# Editing a minibinder against a Micrococcales cytoplasmic protein

The target is a cytoplasmic protein from Micrococcales, or possibly one domain of it. Its binding site is a largely hydrophobic surface of β-strands bordered by loops.

Target sequence: MVSEDPLVTNPDRYSLLFENEFVRVLDYLDAPGDETSPHEHPNSVMITLTAFHRLLQSGDAEREVALPAGIATWLPAQRHAGRNVGETPTHTIFVELKGVAAGAPDAAAIGPQATIT

Starting binder, 74 residues: SSSSDDESEFEEWAREFRKVLKKFLKKRYGDDVGDNLVFFPPDFDDDEDEQAKAFRAALEAFAQFLKEEAKKKS

Computed backbone of the complex, before any changes:
Amino acid sequence: MVSEDPLVTNPDRYSLLFENEFVRVLDYLDAPGDETSPHEHPNSVMITLTAFHRLLQSGDAEREVALPAGIATWLPAQRHAGRNVGETPTHTIFVELKGVAAGAPDAAAIGPQATIT
Amino acid sequence: SSSSDDESEFEEWAREFRKVLKKFLKKRYGDDVGDNLVFFPPDFDDDEDEQAKAFRAALEAFAQFLKEEAKKKS
Repeated sequence: MVSEDPLVTNPDRYSLLFENEFVRVLDYLDAPGDETSPHEHPNSVMITLTAFHRLLQSGDAEREVALPAGIATWLPAQRHAGRNVGETPTHTIFVELKGVAAGAPDAAAIGPQATIT
Repeated sequence: SSSSDDESEFEEWAREFRKVLKKFLKKRYGDDVGDNLVFFPPDFDDDEDEQAKAFRAALEAFAQFLKEEAKKKS
């Protein structure tokens, strides 16, 4: 079985900041045009350090996500890939939950719950 | 109604969180990453919302890490 761990699938984009028995905290950084290979996140809190514009893909579905800097939003457990379609770097922190709180990937979930319209 | 407090308990916590996060980011990246952090708390009911509980627990765990990092000398 192939790992879907972001640190294994996308080691050039994700870095480990901190881990204990409750959470794992990842740093994500890219540049316009950069892509990720498909990977899984457990339930997590996504913190935006820059404003960004991404195209996320899960199976046949796509979702554009544009968020301002400096928010914290819920990222439901999901499997996705993404591309920076904006003009600025994407720099985010993911606080991933462990144990029961980690949940299970929802095939219908694409991206965070926050929507900016 | 409220006589002295004009911020919620969450907003006070969020201000401190941004402070320790900014310090951590500056130490790690050496620049002004996060200067414009605005923390939008989720609008959760506390009683039985598992997502709200998990959200707060995640941020509290990260905040504790950041506070410990702020104590370290390199």

The binder covers the site with two helices and the loop between them. Every structure and outcome described here is computed, and none is measured. Each round applies a pair of binder edits to the incumbent, the best design so far.

## Round 1: Val38→His and Ala58→Leu

Val38, in the binder's loop, shares a backbone hydrogen bond with target Gly70, while Ala58, in helix 2, rests against target Val95 and Leu97. With both replaced, computed binding goes down sharply. No reliable placement of the binder emerges. Leucine may crowd a tight spot, though histidine could also be responsible.

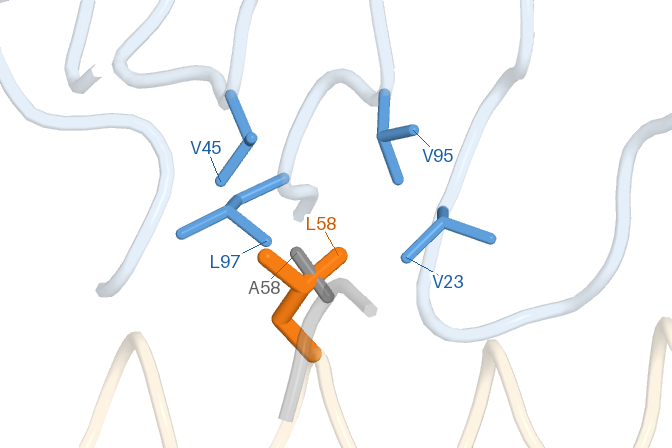
Ala58→Leu is shown with the old side chain in gray, the new one in orange, and target Val23, Val45, Val95 and Leu97 in blue. These views use one predicted model apiece and draw its polar contacts as dashes; the description keeps to bonds found in a majority of the models.

## Round 2: Asn36→Trp and Ala54→Glu

Loop residue Asn36 grazes target Ala69, and Ala54 in helix 2 lies against target Trp74. The variant is predicted to bind far more weakly. Its position is uncertain, so contacts offer no explanation, although partly burying a charge beside the tryptophan could be costly.

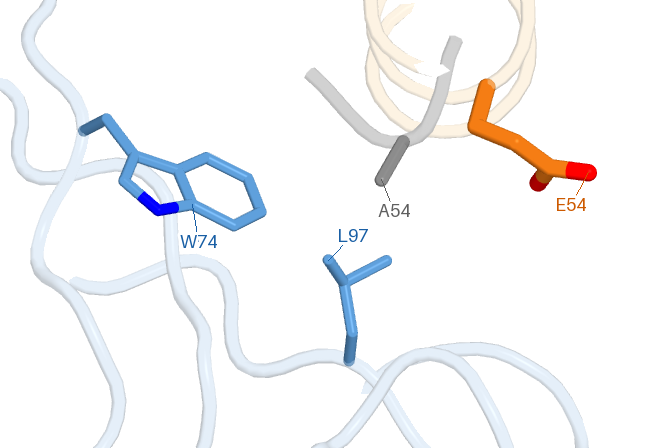
Ala54→Glu near target Trp74 and Leu97, with the variant overlaid on the earlier pose.

## Round 3: Val38→Ile and Ala58→Met

These edits enlarge the valine bonded to target Gly70 and the alanine facing target Val95 and Leu97. The modelled interface deteriorates greatly. Ile38 adds a backbone bond to target Ala72, but Met58 keeps only target Leu97, and the binder shifts, losing its bond to target Gln113. Methionine may be too long for helix 2 to sit as before.

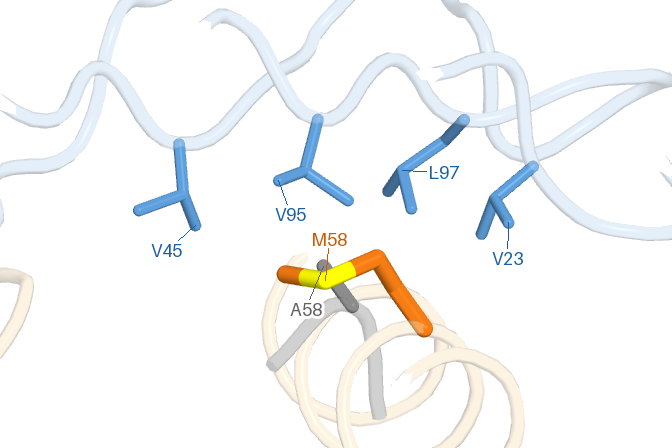
Ala58→Met among target Val23, Val45, Val95 and Leu97.

## Round 4: Phe40→Thr and Leu59→Ser

Phe40 in the loop contacts target Ile71, and Leu59 in helix 2 meets target Val45. The result is far inferior by the score. The binder moves, with Thr40 forming a backbone bond to target Ala72 and Ser59 finding no lasting partner. The new bond probably cannot repay the loss of hydrophobic surface.

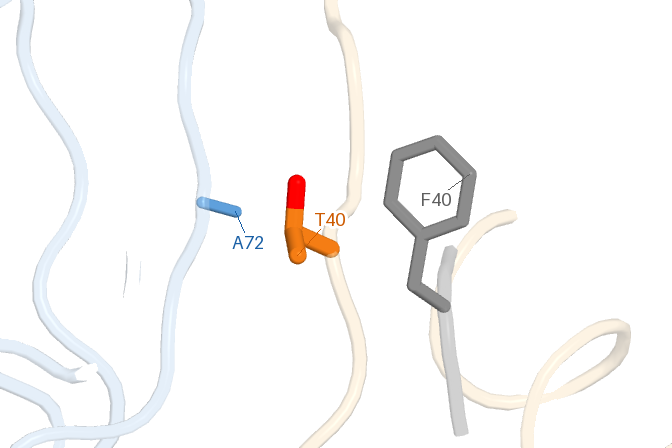
Phe40→Thr beside target Ala72, with the old binder overlaid on the new pose.

## Round 5: Phe62→Met and Phe65→Tyr

In helix 2, Phe62 spans target Val25, Ile47, Ile93 and Val95, while Phe65 leans on target Phe18. Computed binding goes down. Met62 trades target Ile47 for Phe18, which Tyr65 also touches. A flexible chain may fill this patch less well than a flat ring, but the tyrosine's effect cannot be separated.

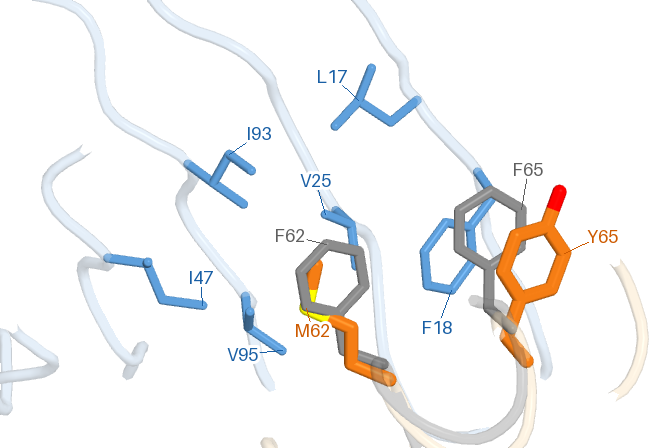
Phe62→Met and Phe65→Tyr with target Leu17, Phe18, Val25, Ile47, Ile93 and Val95.

## Round 6: Val38→Phe and Phe65→Asn

A ring replaces the valine bonded to target Gly70, and a small amide replaces the ring against target Phe18. The design is predicted to bind much more weakly. It has no dependable bound arrangement; excess bulk in the loop and lost aromatic packing are both plausible causes.

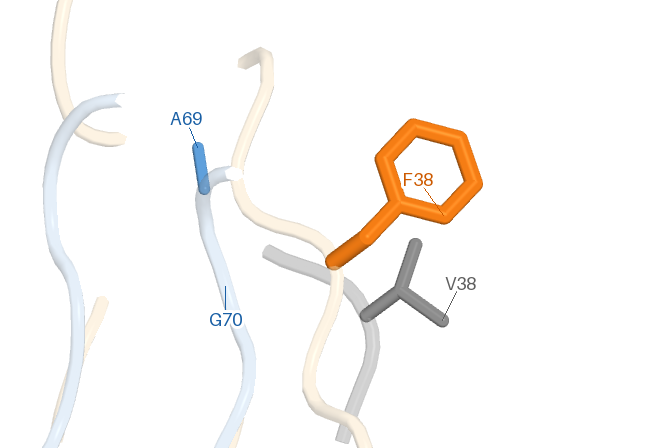
Val38→Phe near target Ala69 and Gly70, with the variant overlaid on the earlier pose.

## Round 7: Phe55→Leu and Phe65→His

Phe55 in helix 2 covers target Val45, Ala72, Thr73 and Trp74, and Phe65 adjoins target Phe18. The modelled interface deteriorates severely. In a displaced binder, Leu55 touches target Trp74 and Leu97, His65 stays on target Phe18, and Phe24 and Arg28 leave target Leu17. The broad Phe55 ring may help fix the binder's orientation.

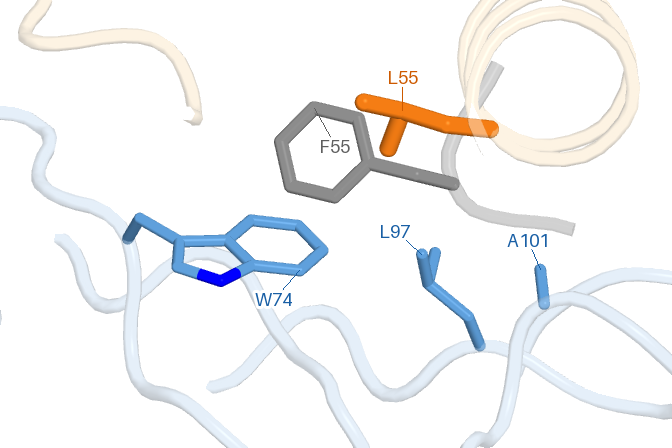
Phe55→Leu with target Trp74, Leu97 and Ala101, the old binder overlaid on the new pose.

## Round 8: Leu21→Val and Gln51→Ala

Leu21 in helix 1 only brushes target Ile93. Gln51 in helix 2 lies on target Trp74 and hydrogen-bonds to target Gln113. Shortening both sends computed binding steeply down. Val21 has no consistent contact, Ala51 hardly reaches the tryptophan, and binder Phe55 loses target Ala72 and Thr73, suggesting that neighbouring packing loosens too.

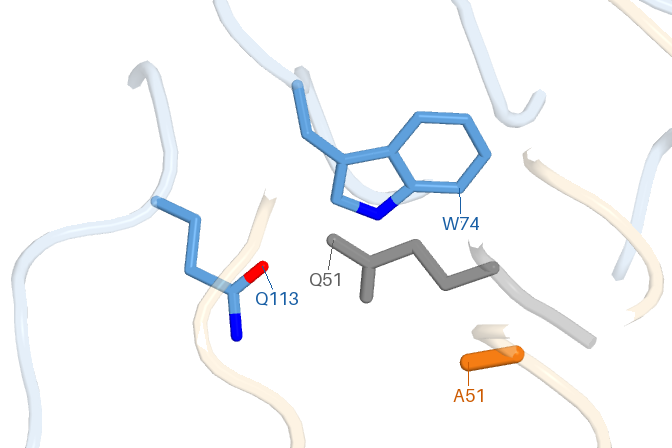
Gln51→Ala beside target Trp74 and Gln113.

## Round 9: Gln51→Leu and Ala61→Glu

Gln51, the partner of target Trp74 and Gln113, changes along with Ala61, which faces target Val23 from helix 2. Computed binding is essentially unchanged, and the starting design remains the incumbent. Leu51 keeps the tryptophan contact without the hydrogen bond. Glu61 bonds to target Asn20 and touches target Phe22 and Val23, so gain and loss may cancel.

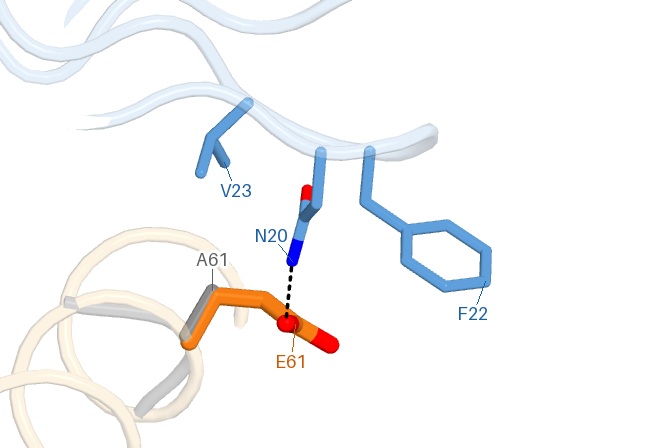
Ala61→Glu with target Asn20, Phe22 and Val23.

## Round 10: Tyr29→His and Gln51→Trp

Tyr29 in helix 1 hydrogen-bonds to target Asp27 and rests on target His91; Gln51 meets target Trp74 and Gln113. This pair is far inferior by the score. The prediction settles on no clear complex. Histidine may fall short of the aspartate, or the rigid new tryptophan may fit poorly.

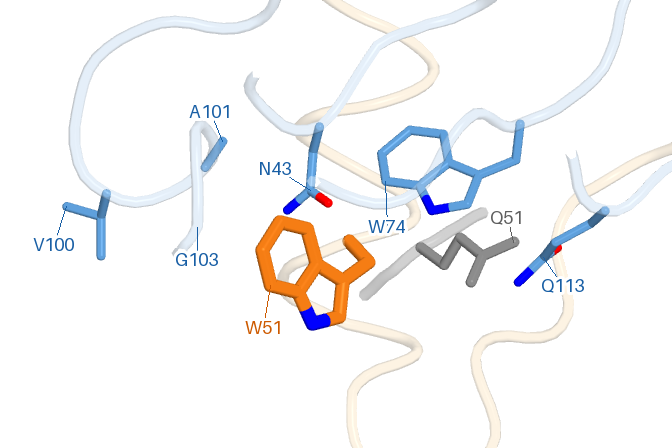
Gln51→Trp amid target Asn43, Trp74, Val100, Ala101, Gly103 and Gln113.

## Round 11: Trp13→Leu and Phe62→Met

Trp13 in helix 1 has no persistent target contact, whereas Phe62 covers target Val25, Ile47, Ile93 and Val95. Computed binding goes down by a wide margin. Of that patch, Met62 retains only Val95. The drop exceeds that of round 5, which shares the methionine, hinting that Trp13 supports the binder's own fold.

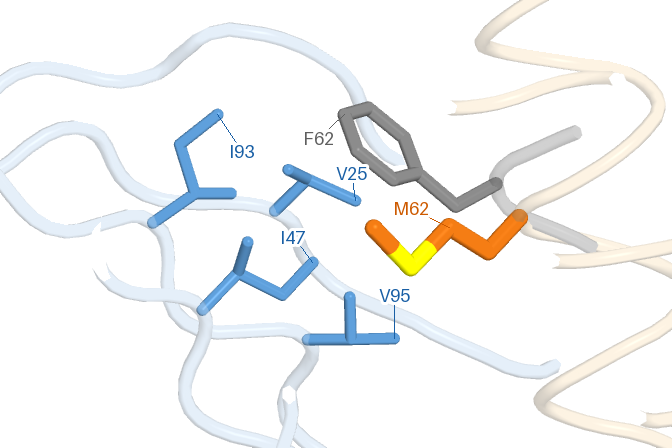
Phe62→Met with target Val25, Ile47, Ile93 and Val95.

## Round 12: Ala58→Leu and Phe62→Ile

Ala58 and Phe62 sit a helical turn apart over the hydrophobic strands, both touching target Val95. The edited binder is predicted to bind far more weakly. It cannot be placed with confidence. Every enlargement of Ala58 so far accompanies a large loss, which suggests limited room, although none is tested alone.

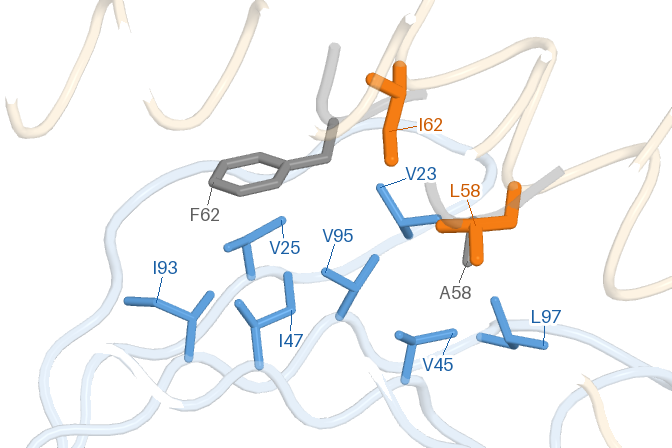
Ala58→Leu and Phe62→Ile with target Val23, Val25, Val45, Ile47, Ile93, Val95 and Leu97.

## Round 13: Asn36→Phe and Phe39→Ala

Both edits fall in the loop, where Asn36 skims target Ala69 and Phe39 presses on target Ala72. The modelled interface improves, and this design becomes the incumbent. Phe36 lies against target Leu49 and Gly70, while Ala39 forms backbone hydrogen bonds with target Gly70 and Ala72, both of which binder Val38 now packs against. The smaller residue may let the loop pair with the target strand as the new ring covers hydrophobic surface, but the credit belongs to the pair.

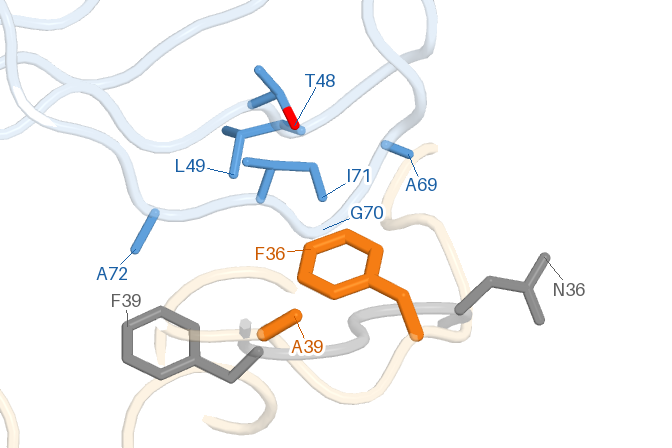
Phe39→Ala and Asn36→Phe along target Thr48, Leu49 and Ala69 through Ala72.

## Round 14: Pro42→Ile and Ala54→Leu

In the new incumbent, loop residue Pro42 lacks a stable target partner, and Ala54 touches target Trp74. Computed binding goes down. Ile42 also finds no partner, and Leu54 adds target Ala101, but binder Val38 loses its packing against target Gly70 and Ala72. Removing proline's constraint may loosen the loop.

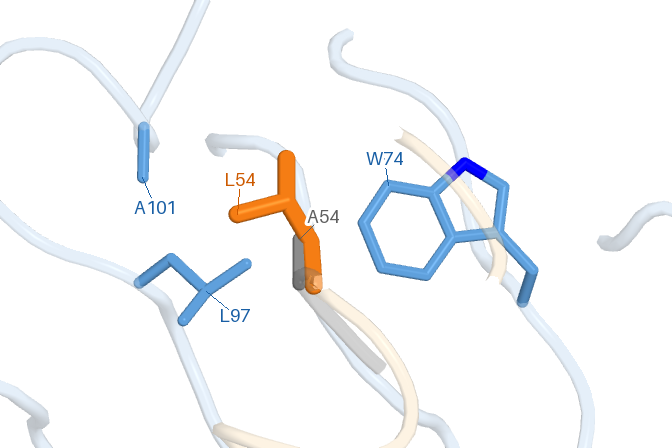
Ala54→Leu near target Trp74, Leu97 and Ala101.

## Round 15: Arg28→Tyr and Leu37→Tyr

Arg28 in helix 1 and Leu37 in the loop make only glancing contact with target Leu17 and Gly70, respectively. The variant is inferior by the score. Tyr28 loses touch with the target and Tyr37 remains marginal, while binder Tyr29 gains a hydrogen bond to target His91. These contacts do not readily explain the decline.

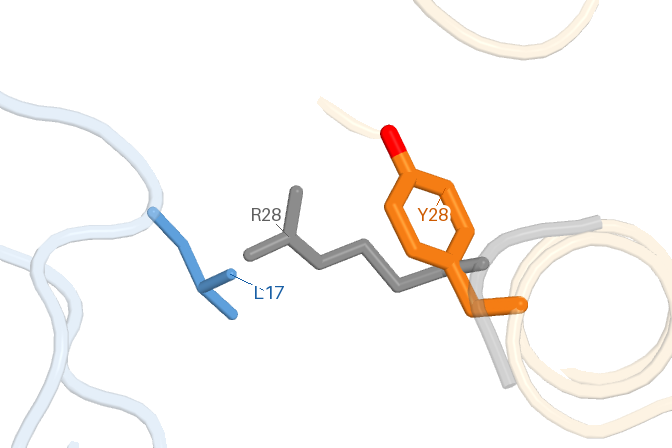
Arg28→Tyr near target Leu17.

## Round 16: Gln51→Arg and Ala54→Leu

The incumbent's Gln51 hydrogen-bonds to target Trp74 and Gln113, and both it and Ala54 rest on that tryptophan. The variant is predicted to bind more tightly, and both edits are carried forward. Arg51 lies against target Trp74 and Ile116 and bonds to the latter's backbone. Leu54 meets target Ala101, and binder Pro41 gains target Ala72 and Ile116. Arginine's long stem and hydrogen-donating tip probably help engage the target's C-terminal tail. Leu54 also appears in round 14, so it does not ensure a gain.

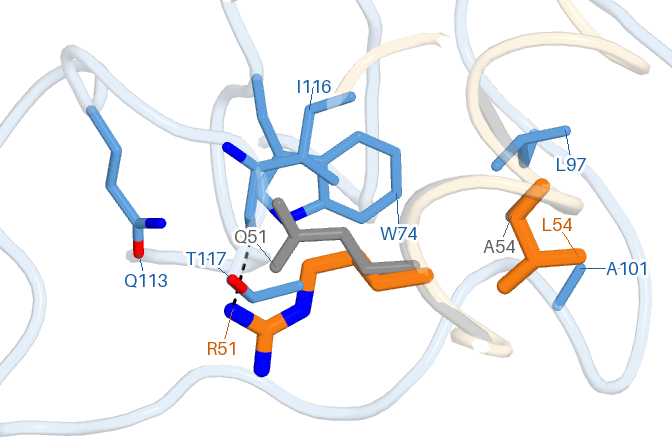
Gln51→Arg and Ala54→Leu with target Trp74, Leu97, Ala101, Gln113, Ile116 and Thr117.

## Round 17: Pro41→Val and Phe65→Tyr

Loop residue Pro41 now touches target Ala72 and Ile116, and Phe65 still adjoins target Phe18. The modelled interface deteriorates sharply. Val41 hydrogen-bonds through its backbone to target Ala72 and Thr73, and Tyr65 bonds to the backbone of target Leu17. However, position 41 loses target Ile116, and binder Pro42 and Asp43 lose their packing against target Thr115. Proline may shape the loop to meet the tail, though Tyr65 also accompanies the decline in round 5.

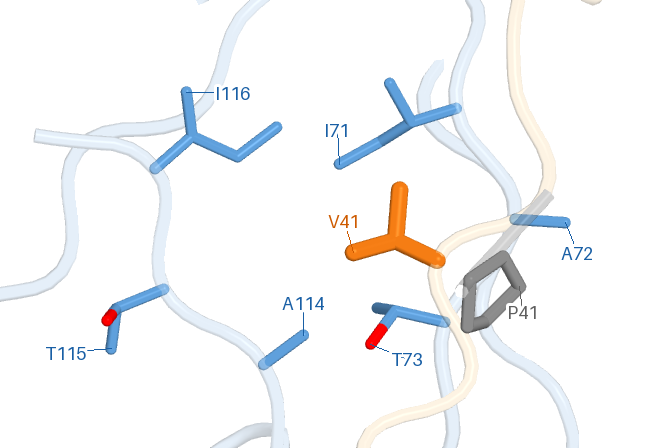
Pro41→Val with target Ile71 through Thr73 and Ala114 through Ile116.

## The resulting design and what the predictions favor

The best design is that of round 16, which carries Asn36→Phe, Phe39→Ala, Gln51→Arg and Ala54→Leu. It is far superior to the start by the score, and its interface is predicted with confidence.

Final sequence: SSSSDDESEFEEWAREFRKVLKKFLKKRYGDDVGDFLVAFPPDFDDDEDERAKLFRAALEAFAQFLKEEAKKKS

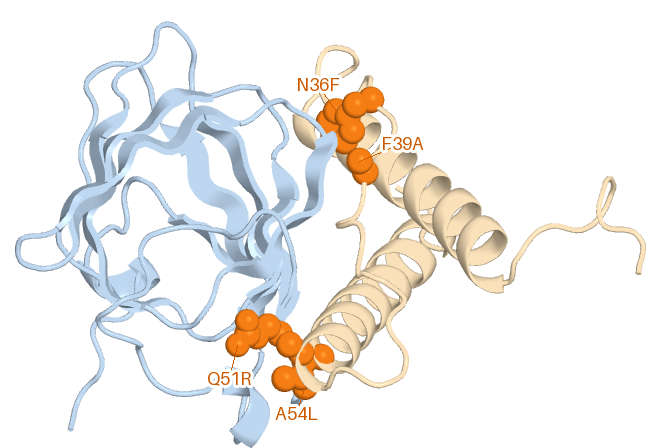
The final complex shows the target in pale blue, the binder in pale orange, and side chains that differ from the start as orange spheres.

The predictions favor a hydrophobic helix face across the target's strands. Binder Phe55 covers target Val45 and Trp74, Phe62 the patch around target Ile47 and Ile93, and Phe65 target Phe18, with a small Ala58 and a nonpolar Leu59 between them. On helix 1, Tyr29 supplies a hydrogen bond to target Asp27.

In the binder's loop, they favor an aromatic residue at 36 against target Leu49, together with a small residue at 39 whose backbone pairs with target Gly70 and Ala72. Binder Pro41, Pro42, Asp43 and the long donor Arg51 engage the target's tail from Thr115 to Thr117, while Leu54 reaches target Ala101.

Because edits come in pairs, advice on single positions is tentative. The predictions disfavor enlarging Ala58, making Leu59 polar, and replacing the interface phenylalanines of helix 2, the loop prolines or Trp13. They also disfavor gaining hydrogen bonds at the expense of established hydrophobic packing.